Client: The target is an Immunity protein 35 domain-containing protein, with this sequence: MGAQYYGADSENGDRIDDPSEDALFMMISDLNSSDNTFVVVQPDEDAPLWFASVAVLDEGGYEIVRRDTTRNEHEVTTATSISDIARDLTIWMAARDFPGRPTRQVSEF

The starting binder is a nanobody: QLQLVESGGGLVQAGGSMRLSCAASRNINNARVGWHRQAPGKQRELVAKIRRDLIDYADSVKGRFTISRDNTKNTVYLQMNSLKVEDTAVYYCAAKVLPDEPLYWGQGTQVTVSS

This is the structural model for those sequences.
Amino acid sequence: MGAQYYGADSENGDRIDDPSEDALFMMISDLNSSDNTFVVVQPDEDAPLWFASVAVLDEGGYEIVRRDTTRNEHEVTTATSISDIARDLTIWMAARDFPGRPTRQVSEF
Amino acid sequence: QLQLVESGGGLVQAGGSMRLSCAASRNINNARVGWHRQAPGKQRELVAKIRRDLIDYADSVKGRFTISRDNTKNTVYLQMNSLKVEDTAVYYCAAKVLPDEPLYWGQGTQVTVSS
Repeated sequence: MGAQYYGADSENGDRIDDPSEDALFMMISDLNSSDNTFVVVQPDEDAPLWFASVAVLDEGGYEIVRRDTTRNEHEVTTATSISDIARDLTIWMAARDFPGRPTRQVSEF
Repeated sequence: QLQLVESGGGLVQAGGSMRLSCAASRNINNARVGWHRQAPGKQRELVAKIRRDLIDYADSVKGRFTISRDNTKNTVYLQMNSLKVEDTAVYYCAAKVLPDEPLYWGQGTQVTVSS
């Protein structure tokens, strides 16, 4: 728990803590347009300051959302290569602020 | 689209117990799910919430209410014990799957606690 500050959660209920690039590749590969349409990477906090998501598109390919409120960033892109998406997400996540961050207030609901 | 349907409300005497159910139309194992309530003339308030292993309660219900889920049924429960007249409200299930989505809301179920 202390060393793992984020994880990947898929629509179908799968979860991987501290996902590697290969783990992200596998989770994105498992996406489909019916019952497992997205995976989200987010901190282990109730009100996360950042997240990324990958959603399968009906027309093919993927929509990627990257949001970081501490940097006023919100990017929506599309891509078709799962390996490129997994690599780019891994790089993006490495630039997020994790260690030593105060616990967010649990009040969003 | 995620659809939520509450059930289990009704009339109960003070000191009694009741279990509410929130059935989801799809898998909610990784969702943020909560119970809210709105008493007449009051603002809607959070009662309990669950995400994975993280559970939290409003101070007014701690020790009396328990949130739980059955992942095999896509269902979240609110077990309400030692009910008081002030627990009378419409109880709503709400869920959020993606962090920046709006909450999906059920239609609510009435709970009436009589003395």

Where does it sit?

Consultant: On a set of target strands and their adjoining loops. The site combines a hydrophobic patch (F38, V40, F51), acidic stretches around D9 and D46, and the terminal F109. Numbering is sequential along each chain, with no antibody scheme. All structures and binding effects here are computed predictions rather than measurements. Each mutant is built on, and compared with, the best design so far, the incumbent.

Client: What does N27H+D100I do to the binder?

Consultant: It gives a large predicted loss. In the incumbent, CDR1 residue N27 hydrogen-bonds to the backbone of target N12, while CDR3 residue D100 touches target F51 and forms a salt bridge with target R67. Isoleucine cannot keep that bridge, but the mutant has no reliable placement, and neither substitution can be singled out.

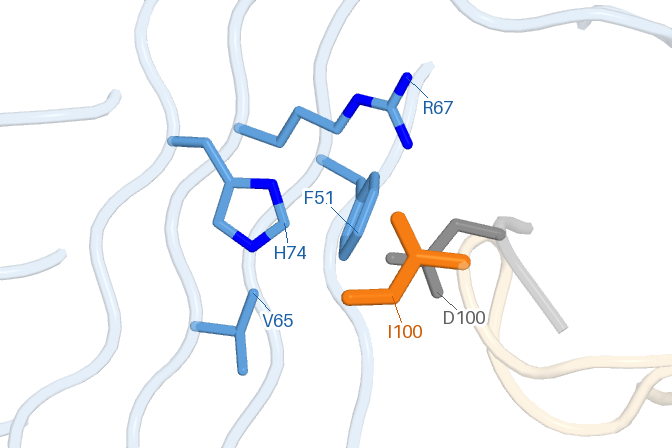
Binder D100I near target F51, V65, R67 and H74, with the old side chain gray, the new one orange and target residues blue. In every panel, a dashed line is a polar contact in that particular model; the text follows the consensus of the predictions, so the two can differ.

Client: And A94K+K96Q, in CDR3?

Consultant: That pair underperforms in silico. Binder A94 only grazes target F109, and binder K96 rests against it. A long lysine at 94 might crowd that corner, but the mutant's position is too uncertain to tell.

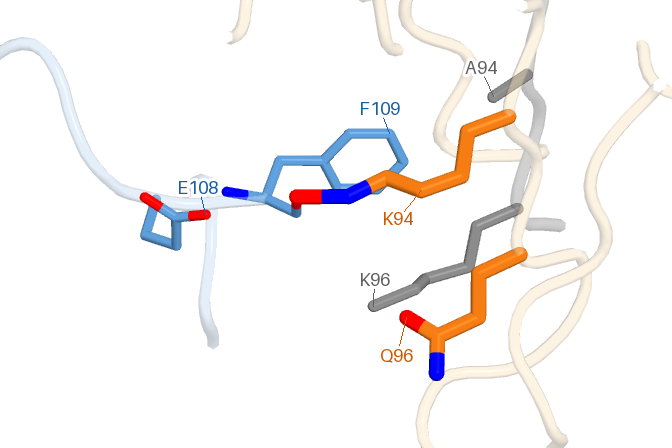
Binder A94K+K96Q beside target E108 and F109.

Client: What about K96P?

Consultant: The predicted loss is large. The incumbent's lysine lies against target F109, whereas the mutant has no dependable binding geometry. Proline restricts the backbone and removes its amide hydrogen, so it may distort the base of CDR3.

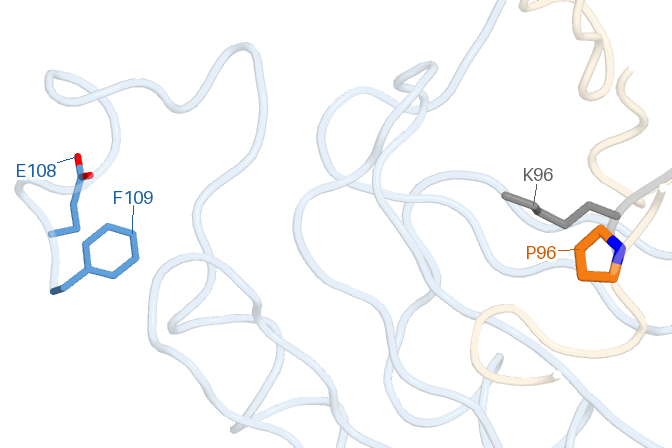
Binder K96P with target E108 and F109.

Client: How does N30Q fare?

Consultant: It underperforms badly in silico. Binder N30, in CDR1, nestles against target D9 and G13 and hydrogen-bonds to the backbone of S10 and D14. Glutamine offers the same amide one carbon farther out, yet the mutant cannot be placed with confidence, suggesting that reach matters here.

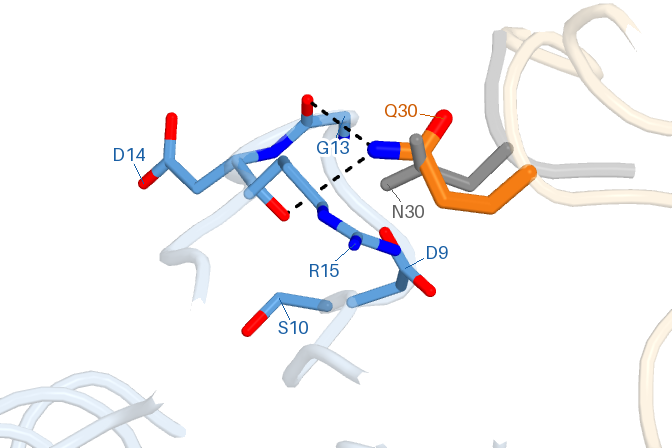
Binder N30Q among target D9, S10, G13, D14 and R15.

Client: What happens with K96E?

Consultant: Predicted binding is essentially unchanged, so the incumbent stays. Glutamate leans on target F109 as lysine does, and binder D100 picks up a hydrogen bond to target H74. Since reversal is tolerated, positive charge at 96 seems unnecessary, which fits a backbone explanation for proline.

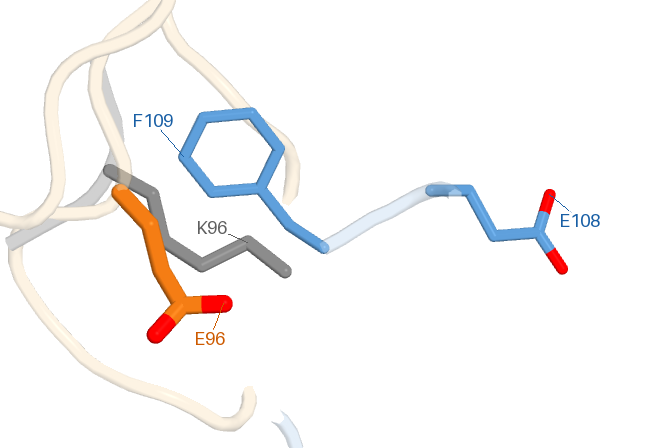
Binder K96E next to target E108 and F109.

Client: And N27P?

Consultant: A predicted loss. Proline still touches target N12 but lacks asparagine's hydrogen bond to its backbone. Contact with target G13 also passes from binder N30 to N29, so both the missing bond and a shifted CDR1 may contribute.

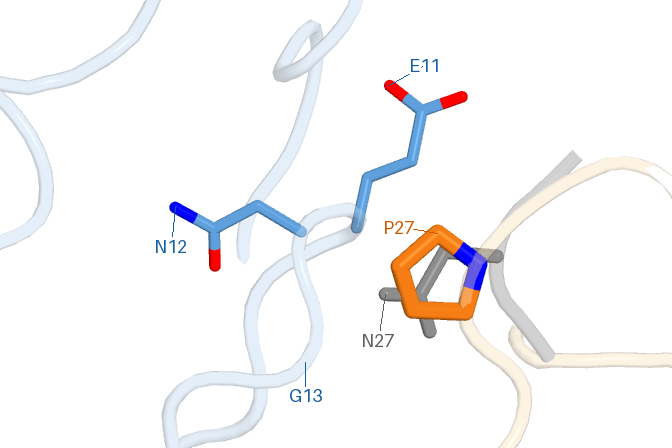
Binder N27P beside target E11, N12 and G13.

Client: What does N30Y do?

Consultant: It brings a large predicted loss. Asparagine's bonds to the backbone of target S10 and D14 give way to a complex with no trustworthy arrangement. As with glutamine, the side chain probably cannot reproduce a close polar fit.

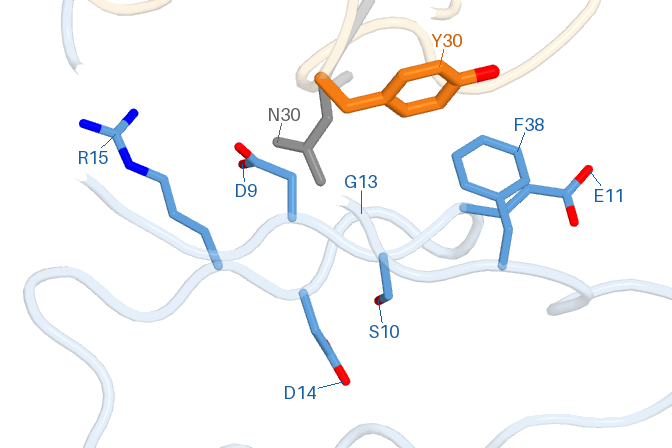
Binder N30Y with target D9, S10, G13, D14 and F38.

Client: How about G34L?

Consultant: This mutant heavily underperforms in silico. Binder G34, at the end of CDR1, scarcely reaches target F109, and the leucine version has no convincing placement. Contacts explain little here; perhaps the nanobody lacks room for a side chain.

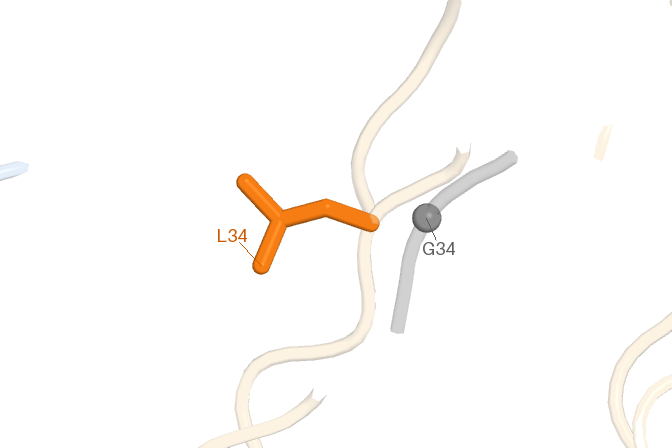
Binder G34L, with no target residue near enough to be drawn.

Client: And R51W, in CDR2?

Consultant: It outperforms in silico and becomes the incumbent. The arginine forms a salt bridge with target D9 and bonds to the backbone of target E45, but sits near the target's positive R15. Tryptophan instead lies against target Q42, D44 and E45, while binder R26 gains a hydrogen bond to the backbone of target S34. Broad ring contact and relief from repulsion plausibly outweigh the lost bonds.

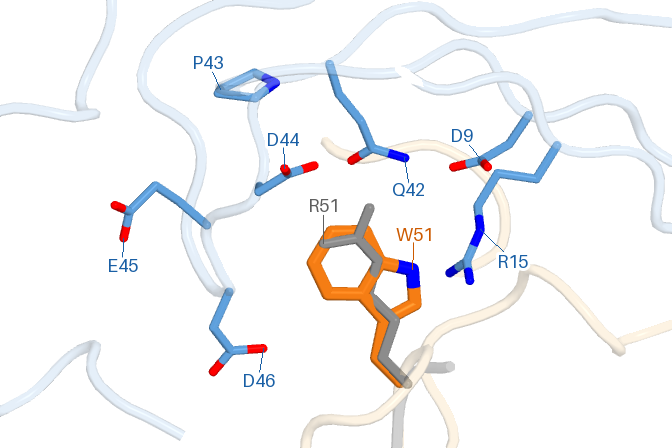
Binder R51W among target D9, R15, Q42, D44 and E45.

Client: With W51 in place, what does L54I do?

Consultant: It comes out about level in silico and is not kept. This CDR2 leucine merely brushes target F109, and isoleucine merely brushes target D44, so neither seems to contribute much. Binder R26 loses its bond to target S34 at no evident cost.

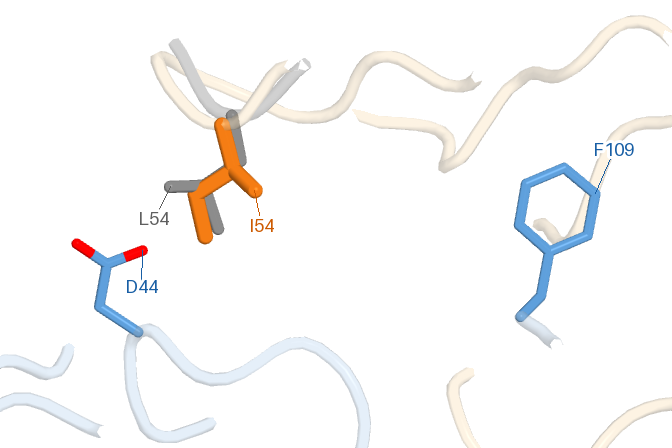
Binder L54I with target D44 and F109.

Client: What about K96P on this incumbent?

Consultant: Again, a large predicted loss. Neither residue holds a steady target contact here, but farther along CDR3, L98 leaves target V40 and P99 leaves target P48. Although binder L54 gains contact with target D46, the pattern suggests that proline bends CDR3 away from the hydrophobic patch.

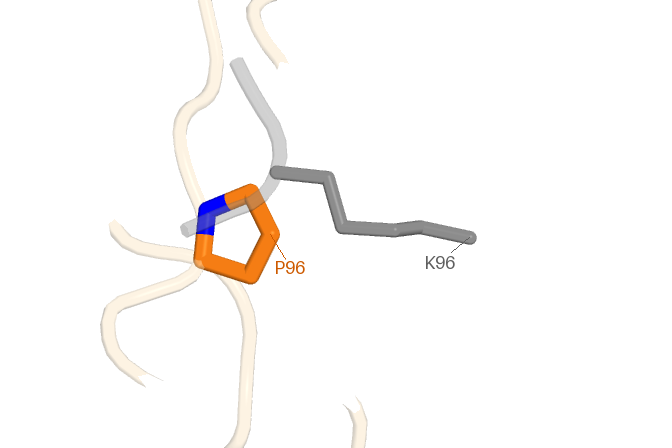
Binder K96P, with no target residue within drawing range.

Client: How does N30S+R52L compare?

Consultant: It underperforms by a wide margin in silico. Serine keeps contact with target D9 but loses the backbone bonds to S10, G13 and D14. In CDR2, leucine touches target M1 and R15 and removes a like-charge pairing with R15, yet forfeits arginine's salt bridges to target D9 and D44. Either substitution could be responsible.

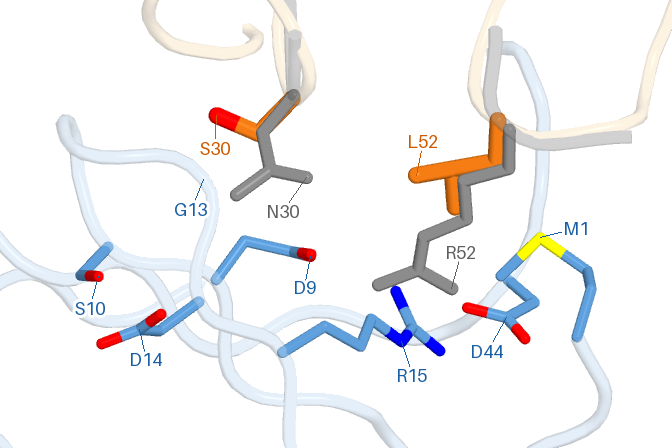
Binder N30S+R52L near target M1, D9, S10, D14, R15 and D44.

Client: And R32T+L54I?

Consultant: The result is a large predicted loss. Binder R32, in CDR1, hydrogen-bonds to target Q42 and the backbone of E45 and D46, while binder L54 is peripheral. L54I alone is neutral on this incumbent, which points to R32T or the combination. Without a reliable mutant complex, the mechanism stays open.

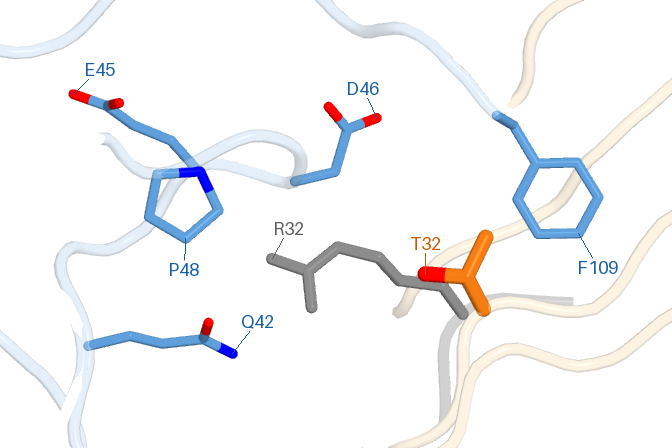
Binder R32T with target Q42, E45, D46, P48 and F109.

Client: What comes of W51R+D100F?

Consultant: It underperforms in silico. The restored arginine regains its bridge to target D9 and its proximity to target R15, while binder R52 loses its own D9 bridge. Phenylalanine keeps aspartate's contacts with target F51 and R67 and adds P48, L49 and T69; binder P99 trades target V40 for Q42. Undoing R51W may explain the result, leaving the effect of D100F unresolved.

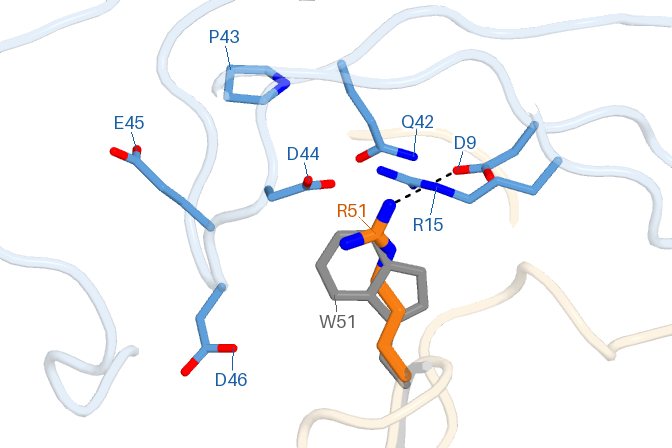
Binder W51R among target D9, R15, Q42, D44 and E45.

Client: And R32K+D100N?

Consultant: That is a predicted loss. Lysine touches target D46 and keeps the bond to its backbone, but drops those to Q42 and E45. Asparagine stays on target F51 but leaves R67. Binder L98 and P99 also lose target V40 and P48, respectively. The cost cannot be assigned to either substitution.

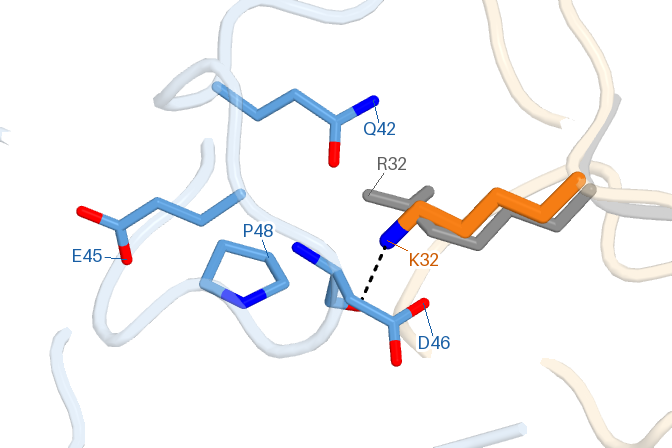
Binder R32K beside target Q42, E45, D46 and P48.

Client: What about L54R+V97L?

Consultant: A predicted gain, and both substitutions join W51 in the incumbent. Where leucine hardly meets the target, binder R54 forms a salt bridge and a backbone hydrogen bond with target D44, despite the target's positive R101 nearby. In CDR3, L97 rests on target F38 as valine does. The new charge pairing is an appealing explanation, but the larger leucine may also fit better, and neither is tested alone.

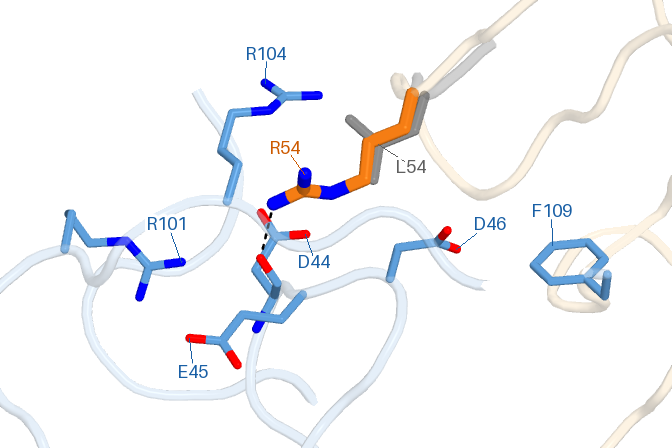
Binder L54R with target D44, E45, D46 and R101.

Client: How does L98F+P99T do?

Consultant: It strongly underperforms in silico. Phenylalanine retains leucine's contacts with target F38 and V40. Threonine keeps target P48 and F51 and bonds to Q42, but gives up V40. Binder L97 loses target F38, although binder D53 gains a salt bridge to target R15. The new polar contacts apparently cannot offset a disturbed hydrophobic fit, whichever substitution causes it.

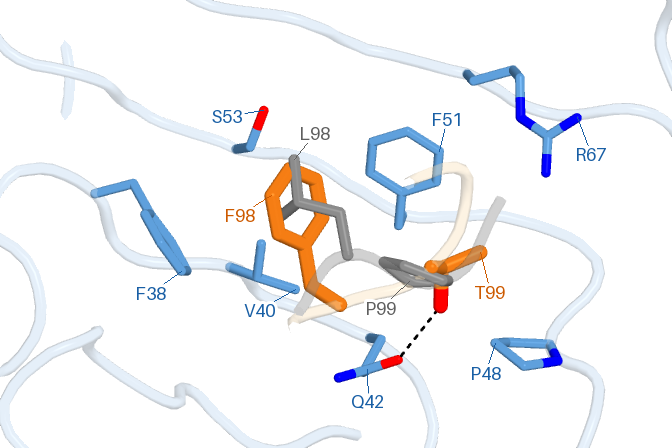
Binder L98F+P99T near target F38, V40, Q42, P48 and F51.

Client: And R32E?

Consultant: There is no appreciable predicted change, and the incumbent stands. Arginine engages target Q42, E45, D46 and F109, including a salt bridge to D46, whereas glutamate makes no lasting contact. Binder K49 also loses its bridge to target D46, and binder L98 leaves target V40. Meanwhile, binder W51 trades target E45 for P48, and binder R52 and R54 settle against target D44 and E45. That rearrangement may compensate, but the contacts do not really explain the tolerance.

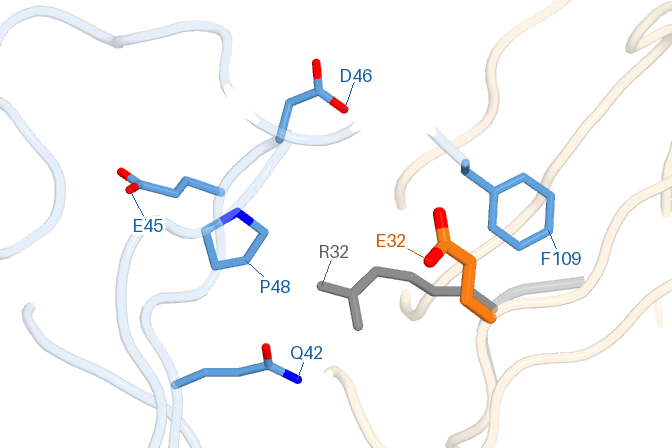
Binder R32E with target Q42, E45, D46, P48 and F109.

Client: What does L97N+P99T give?

Consultant: A predicted loss. Asparagine still meets target F38, but threonine exchanges proline's seat on target V40, P48 and F51 for glancing contacts around D46 to P48. Binder L98 moves from target F38 to F51, binder D100 leaves F51, and binder R54 gains target E45. A more polar, less rigid CDR3 probably suits this patch less well, though the substitutions are not separated.

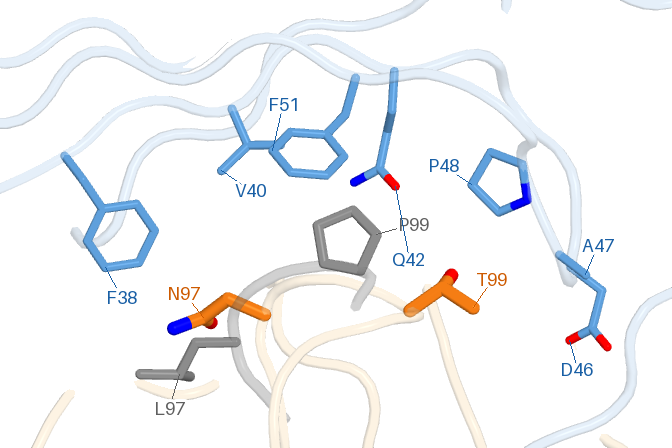
Binder L97N+P99T near target F38, V40, D46, P48 and F51.

Client: Which design is best overall?

Consultant: The one carrying R51W+L54R+V97L. It shows a large predicted gain over the start, with a confidently modeled interface. Its sequence is: QLQLVESGGGLVQAGGSMRLSCAASRNINNARVGWHRQAPGKQRELVAKIWRDRIDYADSVKGRFTISRDNTKNTVYLQMNSLKVEDTAVYYCAAKLLPDEPLYWGQGTQVTVSS

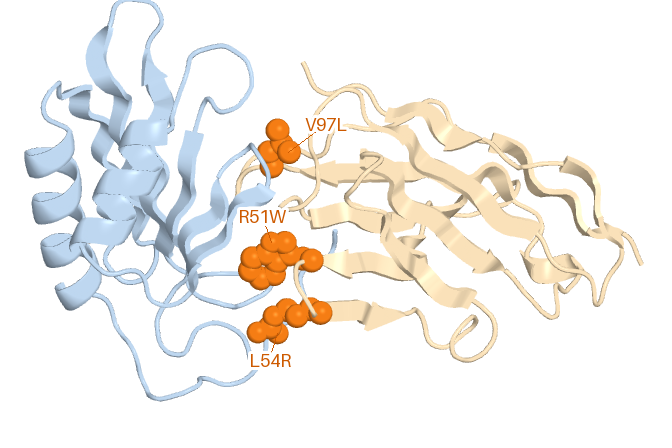
The whole final complex, with the target pale blue, the binder pale orange and the side chains of R51W+L54R+V97L as orange spheres.

Client: So what does this target want from a binder?

Consultant: The predictions favor a hydrophobic CDR3 tip, with binder L97, L98 and P99 covering target F38, V40, P48 and F51, and binder D100 pairing with target R67 alongside. In CDR1, they favor short amides at 27 and 30 that bond to the target backbone, with binder R26 pairing with target E11.

Along the target's acidic D44 to D46 loop, they favor tryptophan over arginine at binder 51, surrounded by positive side chains at 49, 52 and 54. Support for binder R54 and L97 comes only as a pair, and that for R26 and K49 rests on modeled contacts alone. Binder R32 is well connected yet replaceable by glutamate in the final design, even though paired mutants carrying threonine or lysine there underperform in silico.

On the binder, the predictions argue against proline at 27 or 96, larger residues at 30, and leucine in place of G34. Both mutants containing P99T also show predicted losses, so keeping that proline on the hydrophobic patch is the better-supported choice.